Scientist: The target is a phasin domain-containing protein from Microvirga, possibly just one domain of it.

Its sequence is: MIQSFTQIQKFGQDNLDAAMKALGAFSSNSQAIAAETADFARKALENTSSTVEKLLGAHTLDKAVEIQTAYVKGAYDSLVSQSAKMGSLYSALATETMKPYEGLLSKTAA

The starting 67-residue minibinder is: SSPSEVAKRALLESLRAFRAIVRSRFPDDEELIEGFDRVIEAVESGDPSAFEEYERLARKIRRRLRS

Here is the predicted structure of the unmutated complex.
Amino acid sequence: MIQSFTQIQKFGQDNLDAAMKALGAFSSNSQAIAAETADFARKALENTSSTVEKLLGAHTLDKAVEIQTAYVKGAYDSLVSQSAKMGSLYSALATETMKPYEGLLSKTAA
Amino acid sequence: SSPSEVAKRALLESLRAFRAIVRSRFPDDEELIEGFDRVIEAVESGDPSAFEEYERLARKIRRRLRS
């Protein structure tokens, strides 16, 4: 009787603990994703602004092609790299959020 | 709305502005304009060939500048 009540209380406490740890991991990883995304956007806009300044100073179409080609290469490479990094960050979010439940599920498996 | 979308929009606007410049310089060259449209679509759709399309276009523009 008392052990059954204690087991129910411990099960509830273990579930609450796992949920709190999962929420903490989700919040922390979500904040990291947001910070990385904002930093990327800021750097991308700074690079675009720099390119516009160079284009305004270009006196020939050949120079404009040179400036634009460098920009397109750098901008596209950055977008591809950011997509891969975001994939890794979202994968880490999912993994770290589920970790507390992996231990709980292991305990409840008969 | 996402920061990656902002960066992608900036790249697309730059390509569109450059298309207008090239159209003004070579108004009768529809192939160059079609080349820009292919690059813009490839960037919009995330096509991995987008930079190859752009390199092809850039080489063509430079050849026209030399002729």

Where does it sit?

Colleague: Its first and third helices lie against a helical, largely nonpolar target surface that includes Phe40, Leu61, Val65, Tyr71 and Val72. All the structures and outcomes here are computed, not measured.

Scientist: What happens with Phe18Tyr + Phe51Ile?

Colleague: Binder Phe18 nestles among target Leu61, Ala64, Val65 and Gln68, while Phe51 covers target Val72 and Lys73. Predicted affinity is far lower, with no reliable placement. Burying a new hydroxyl may be costly, though either replacement could be responsible.

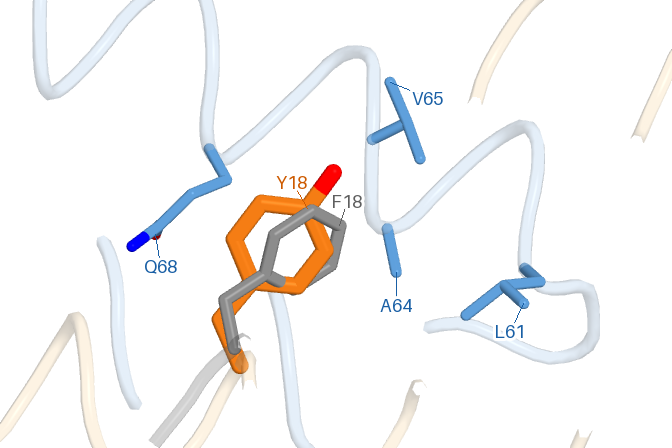
Phe18Tyr beside target Leu61, Ala64, Val65 and Gln68, with the old side chain gray, the new one orange and target residues blue. Dashes in these pictures mark polar contacts in a single prediction; the text follows the consensus of the predictions, so the two can differ.

Scientist: And Pro3Tyr + Ser14Trp?

Colleague: Pro3 rests on target Thr37 and Ala41; Ser14 hydrogen-bonds to target Gln68 and touches Tyr71. The predicted loss is large, and the binding arrangement becomes uncertain. Tryptophan may be too bulky for the serine's space.

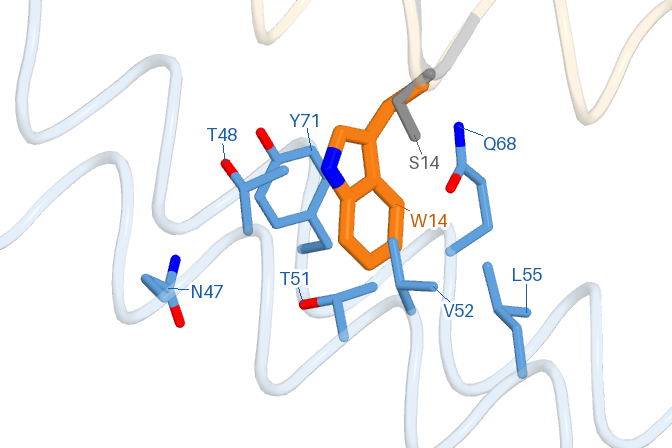
Ser14Trp overlaid on the earlier pose, near target Thr48, Val52, Gln68 and Tyr71.

Scientist: What about Asp47Glu + Ile61Gln + Arg62Met?

Colleague: Loop residue Asp47 makes a backbone hydrogen bond to target Tyr76. Binder Ile61 grazes target Val65, and Arg62 forms a salt bridge with target Asp62. Predicted affinity falls steeply, leaving no trustworthy complex. Losing the charge pair while making position 61 polar might contribute.

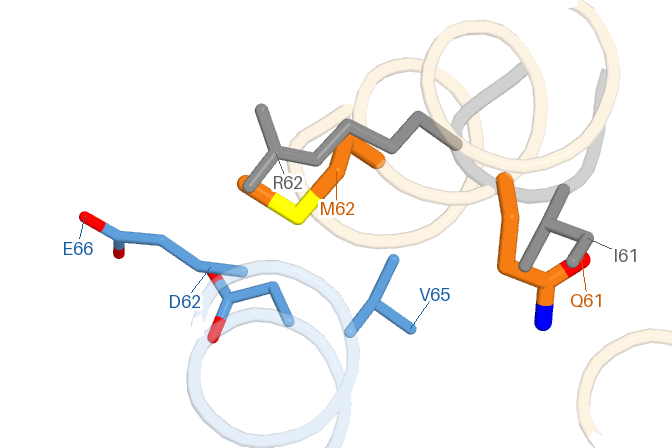
Arg62Met and Ile61Gln opposite target Asp62, Val65 and Glu66.

Scientist: How does Pro3Ala + Ala10Leu fare?

Colleague: In the first helix, Pro3 meets target Thr37 and Ala41, while Ala10 scarcely reaches target Thr48 and Tyr71. Predicted affinity is higher, so this mutant becomes the template for subsequent replacements. Ala3 keeps the proline's contacts, Leu10 presses against Thr48, and Phe51 gains target Thr69, although binder Val6 leaves target Leu45. Leucine plausibly fills spare room, but its effect isn't isolated.

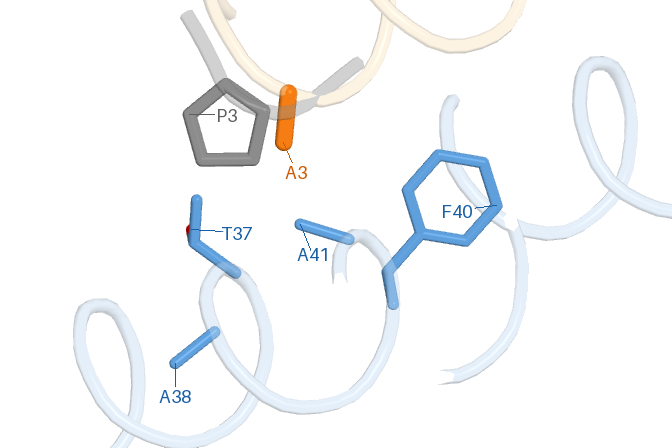
Pro3Ala beside target Thr37, Phe40 and Ala41.

Scientist: What does Ala58Thr + Ile61Val do to that template?

Colleague: Both original residues skim target Val65 from the third helix, and Ala58 also skims Thr69. There is a large predicted loss. Those light contacts persist, but binder Leu11 loses target Tyr71, and Phe18 loses target Leu61 and Ala64. Local contacts don't explain this; perhaps the beta-branched replacements, which suit helices poorly, disturb the bundle.

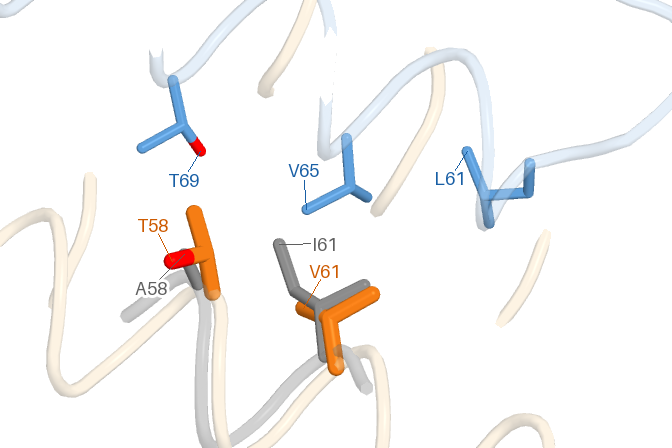
Ala58Thr and Ile61Val near target Leu61, Val65 and Thr69.

Scientist: And Ala58Gln + Leu65Phe?

Colleague: Ala58 has only that glancing contact, while binder Leu65 leans on target Leu61 and Asp62. Predicted affinity is much lower, without a dependable pose. The larger side chains may crowd this end of the interface.

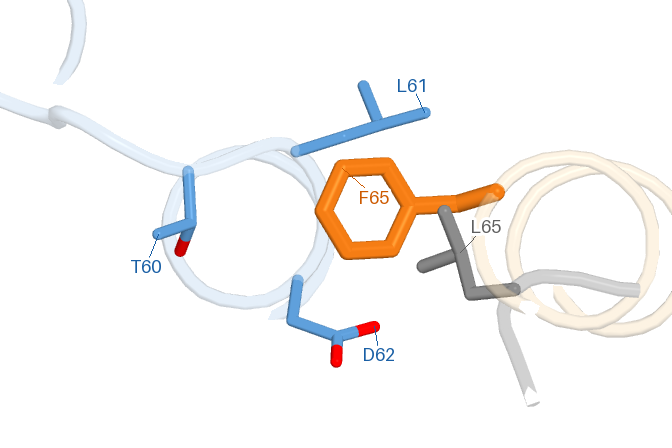
Leu65Phe beside target Thr60, Leu61 and Asp62.

Scientist: What about Leu10Phe + Leu15Phe + Ala50Gly?

Colleague: Leu10 contacts target Thr48, Leu15 brushes target Gln68 and Val72, and Ala50 sits against target Tyr76. Predicted affinity is about the same, so the template stays. Phe10 spreads across target Ala44, Leu45 and Thr48, and Phe15 engages Val72. However, Gly50 hardly reaches Tyr76, Asp47 loses its bond there, and Phe18 and Phe51 shed some packing. Gains and losses may cancel.

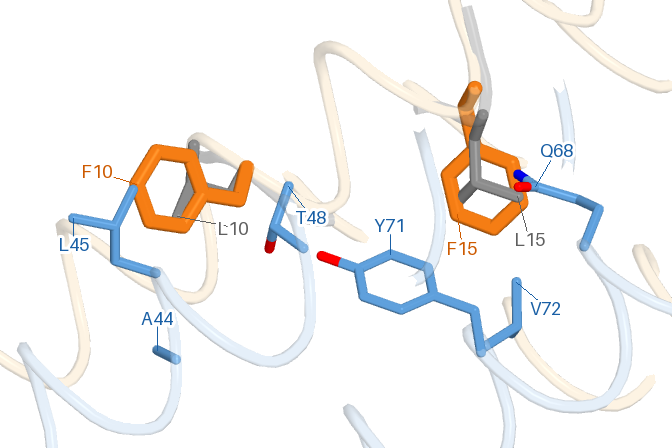
Leu10Phe and Leu15Phe with target Ala44, Leu45, Thr48 and Val72.

Scientist: How about Leu11Glu + Phe51Leu?

Colleague: Leu11 lies against target Tyr71, Val72 and Ala75, and Phe51 against target Thr69, Val72 and Lys73. The mutant suffers a large predicted loss. Glu11 retains only faint contact, and Leu51 moves to target Tyr76. A carboxylate probably suits this nonpolar patch poorly, since burial strips away its water, though losing the ring may also matter.

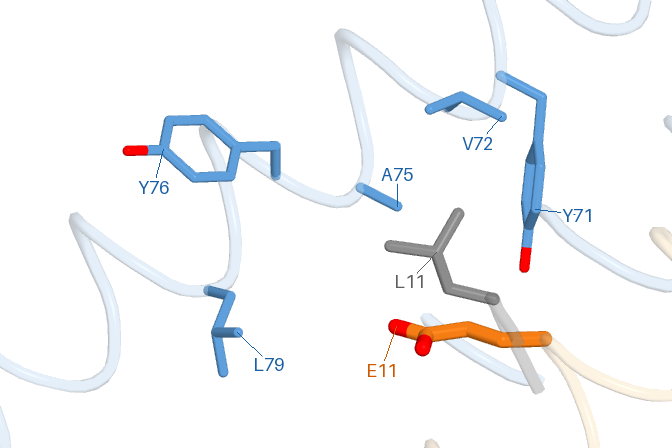
Leu11Glu facing target Tyr71, Val72 and Ala75.

Scientist: And Ala50Asn + Phe51Asp + Arg62His?

Colleague: Ala50 and Phe51 cover the target from Thr69 to Tyr76, and Arg62 pairs with target Asp62. Predicted affinity drops sharply, and no convincing complex emerges. The likely cost is giving up nonpolar packing and a salt bridge together.

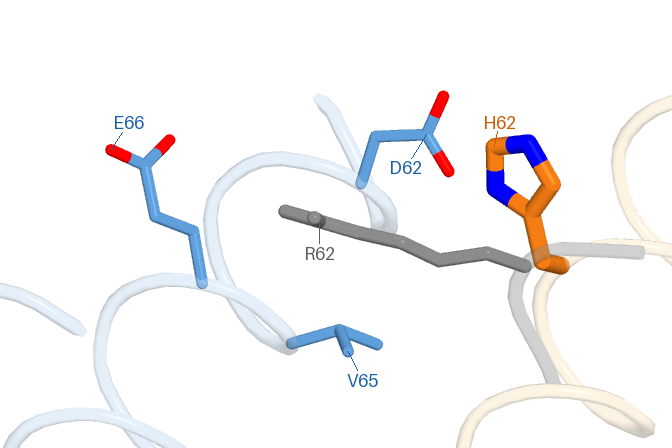
Arg62His near target Asp62, Val65 and Glu66.

Scientist: What comes of Ser14Leu + Phe51Gln?

Colleague: Ser14 bonds to target Gln68, and Phe51 lies over target Thr69, Val72 and Lys73. Predicted affinity is essentially unchanged, and the template stands. Leu14 keeps the backbone bond and target Tyr71 contact, without the side-chain bond. Gln51 meets target Tyr76 and hydrogen-bonds to Asp77, perhaps compensating for the ring, while binder Tyr54 loses a bond to Thr69.

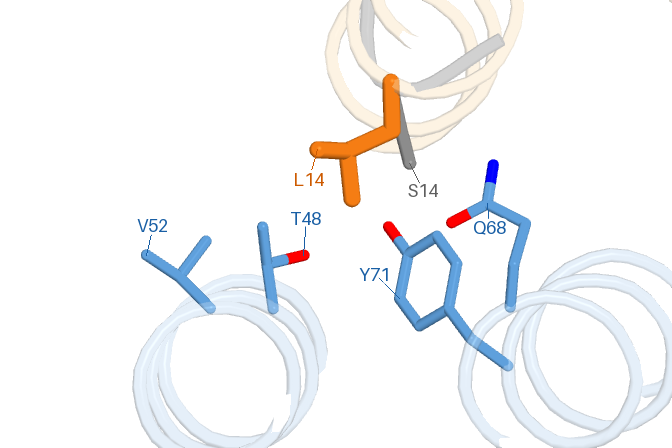
Ser14Leu among target Thr48, Val52, Gln68 and Tyr71.

Scientist: And Phe18Tyr + Phe51Trp?

Colleague: These phenylalanines occupy the patches around target Ala64 and Val72, respectively. Predicted affinity is far lower, with the placement unresolved. The recurrence of Tyr18 casts suspicion on its hydroxyl, but position 51 changes again too.

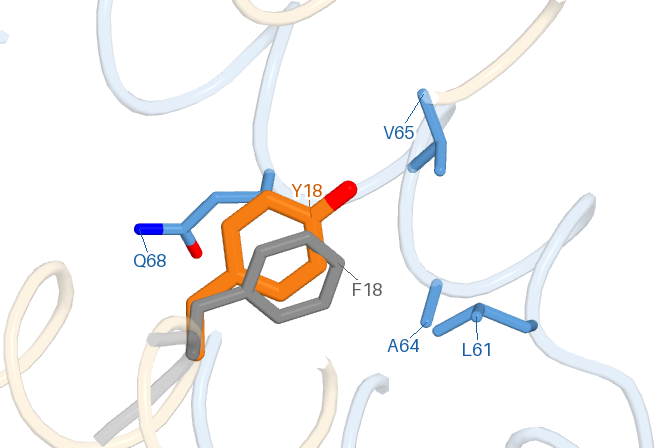
Phe18Tyr against target Leu61, Ala64, Val65 and Gln68.

Scientist: What about Leu15Ala + Ile61Met?

Colleague: Leu15 lightly touches target Gln68 and Val72, as Ile61 does target Val65. The result is a predicted loss. Met61 settles onto Val65, Ala15 has no lasting contact, and the binder shifts. Despite new contacts elsewhere, its Ala7 leaves target Phe40, and Leu11 leaves target Tyr71 and Val72. Peripheral residues may help align the central ones.

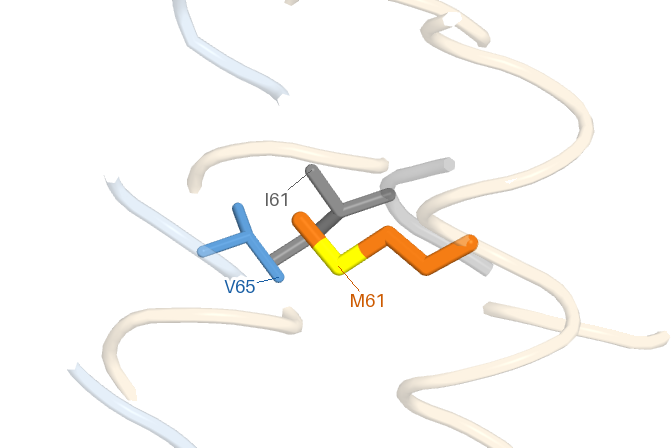
Ile61Met beside target Val65.

Scientist: How does Ser14Thr + Asp37Glu compare?

Colleague: Ser14 engages target Gln68 and Tyr71; Asp37, in the binder's second helix, has no consistent target partner. Predicted affinity holds about level, and neither replacement is kept. Thr14 touches Tyr71 without bonding to Gln68, and Glu37 stays uninvolved, suggesting that those bonds are dispensable.

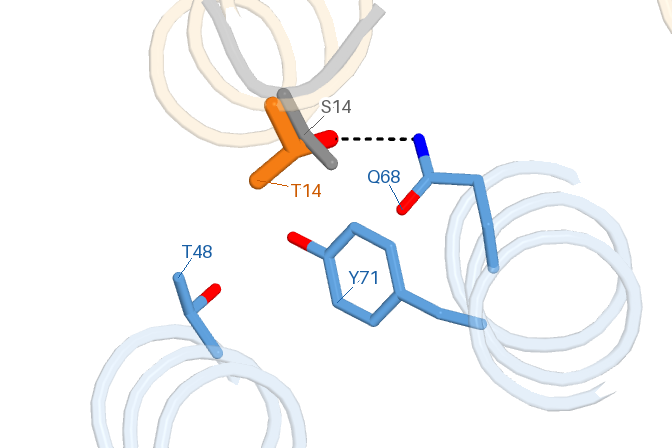
Ser14Thr near target Thr48, Gln68 and Tyr71.

Scientist: And Ser14Thr + Tyr54Phe?

Colleague: Ser14 has those same partners, while Tyr54 lies across target Gln68, Thr69 and Val72, hydrogen-bonding to Thr69. This brings a predicted gain and becomes the template. Thr14 and Phe54 preserve the packing without the hydrogen bonds. Since Ser14Thr appears neutral in the previous mutant, Phe54 is the likelier contributor; the tyrosine's bonds may not repay burying its hydroxyl.

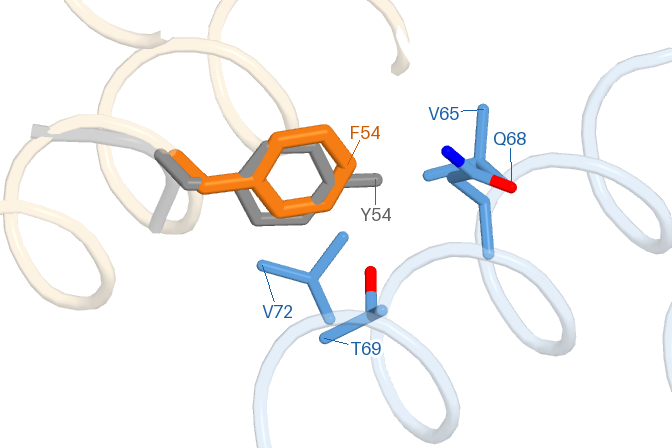
Tyr54Phe against target Val65, Gln68, Thr69 and Val72.

Scientist: What happens with Leu15Lys + Phe51Arg + Phe54Val?

Colleague: All three original residues border target Val72, Leu15 only loosely. Predicted affinity plunges, and the binder finds no credible position. Adding charges and removing both rings probably dismantles the nonpolar cover around that valine.

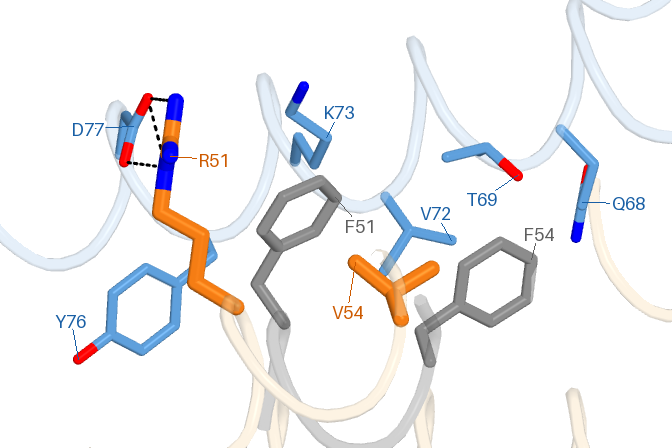
Phe51Arg and Phe54Val near target Thr69, Val72, Lys73 and Tyr76.

Scientist: And Ala3Leu + Leu10Phe + Phe51Ala?

Colleague: In this template, Ala3 grazes target Thr37, Phe40 and Ala41, Leu10 meets target Leu45 and Thr48, and Phe51 spans target Thr69, Val72 and Lys73. The predicted loss is large. Leu3 disengages, Phe10 adds target Ala44, and Ala51 keeps only Lys73. With Phe10 tolerated earlier, the lost packing at 51 or the change at 3 seems more suspect.

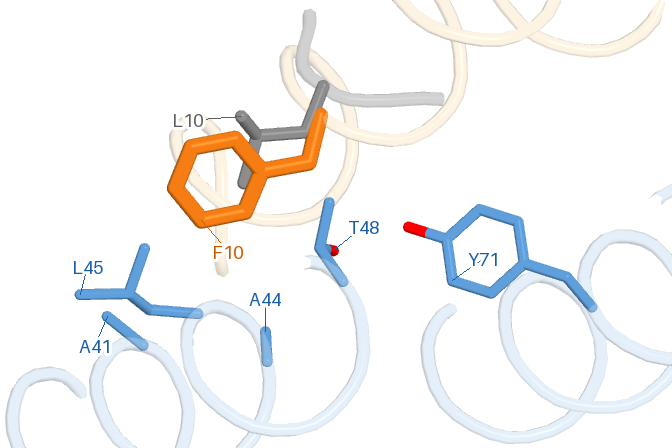
Leu10Phe beside target Ala44, Leu45 and Thr48.

Scientist: What about Leu11Phe + Phe18Tyr?

Colleague: Leu11 fits among target Tyr71, Val72, Ala75 and Tyr76, and Phe18 remains by target Ala64. Predicted affinity is much lower, with no well-defined pose. Every Tyr18 mutant shares this outcome, although a rigid ring at 11 could also cause crowding.

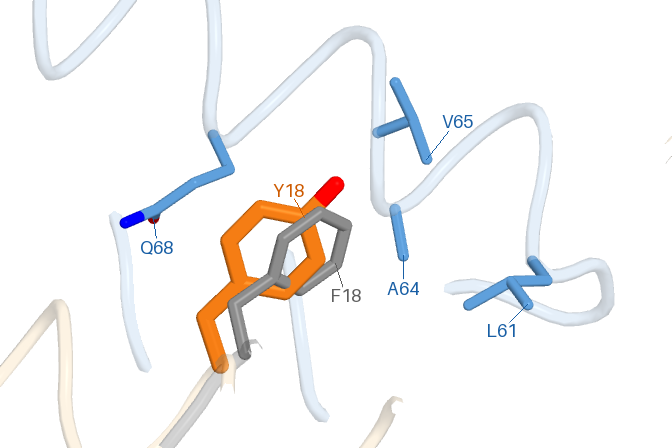
Phe18Tyr with target Leu61, Ala64, Val65 and Gln68.

Scientist: And Ser4Glu + Phe54Trp + Arg62Leu?

Colleague: Ser4 just reaches target Phe40, Leu79 and Gln82. Phe54 covers target Gln68, Thr69 and Val72, and Arg62 salt-bridges to target Asp62. Predicted affinity is higher, making this the template. Glu4 contacts Gln82 and hydrogen-bonds to target Ser83. Trp54 keeps the ring's contacts and bonds to Thr69, while Leu62 rests on target Asp62 and Val65. Some packing disappears, including binder Lys8 on target Leu79. The new bonds and broader ring may outweigh that and the missing salt bridge, but no replacement can be credited alone.

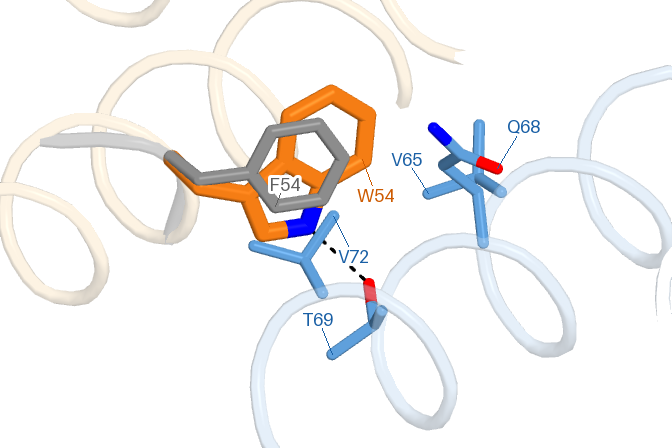
Phe54Trp against target Val65, Gln68, Thr69 and Val72.

Scientist: Which design is best overall?

Colleague: That one, with predicted affinity far higher than at the start. It carries Pro3Ala + Ser4Glu + Ala10Leu + Ser14Thr + Tyr54Trp + Arg62Leu.

Its sequence is: SSAEEVAKRLLLETLRAFRAIVRSRFPDDEELIEGFDRVIEAVESGDPSAFEEWERLARKILRRLRS

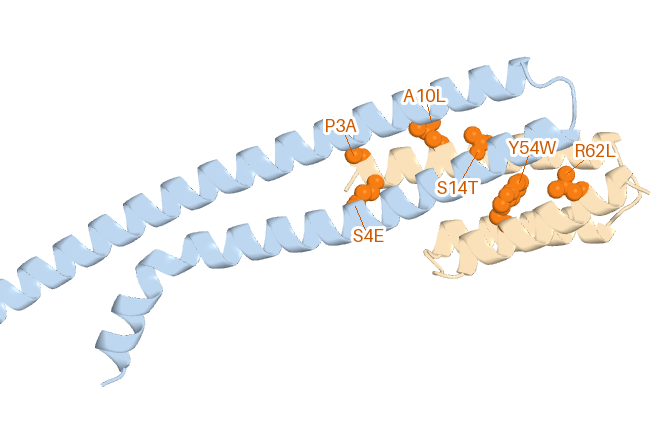
The final complex, with the target pale blue, the binder pale orange and side chains that differ from the start as orange spheres.

Scientist: So what does this target want from a binder?

Colleague: The predictions favor a closely fitted nonpolar face: Leu10 on target Leu45 and Thr48, Leu11 on target Tyr71, Val72 and Ala75, and Phe18 by target Leu61, Ala64 and Val65. The third helix adds Phe51 and tryptophan or phenylalanine at 54 around target Thr69 and Val72, with Ala50 on target Tyr76 and Leu65 on target Leu61. At the rim, Glu4 offers hydrogen bonds to target Ser83. There is some latitude: binder position 14 accepts serine, threonine or leucine, 51 tolerates glutamine, and 62 can do without its salt bridge.

They disfavor mutants with tyrosine at binder position 18, charge at 11 or 51, tryptophan at 14, small residues at 51 or 54, or substitutes for Ala58 and Ile61. Those replacements all come in combinations, so each warning is an inference.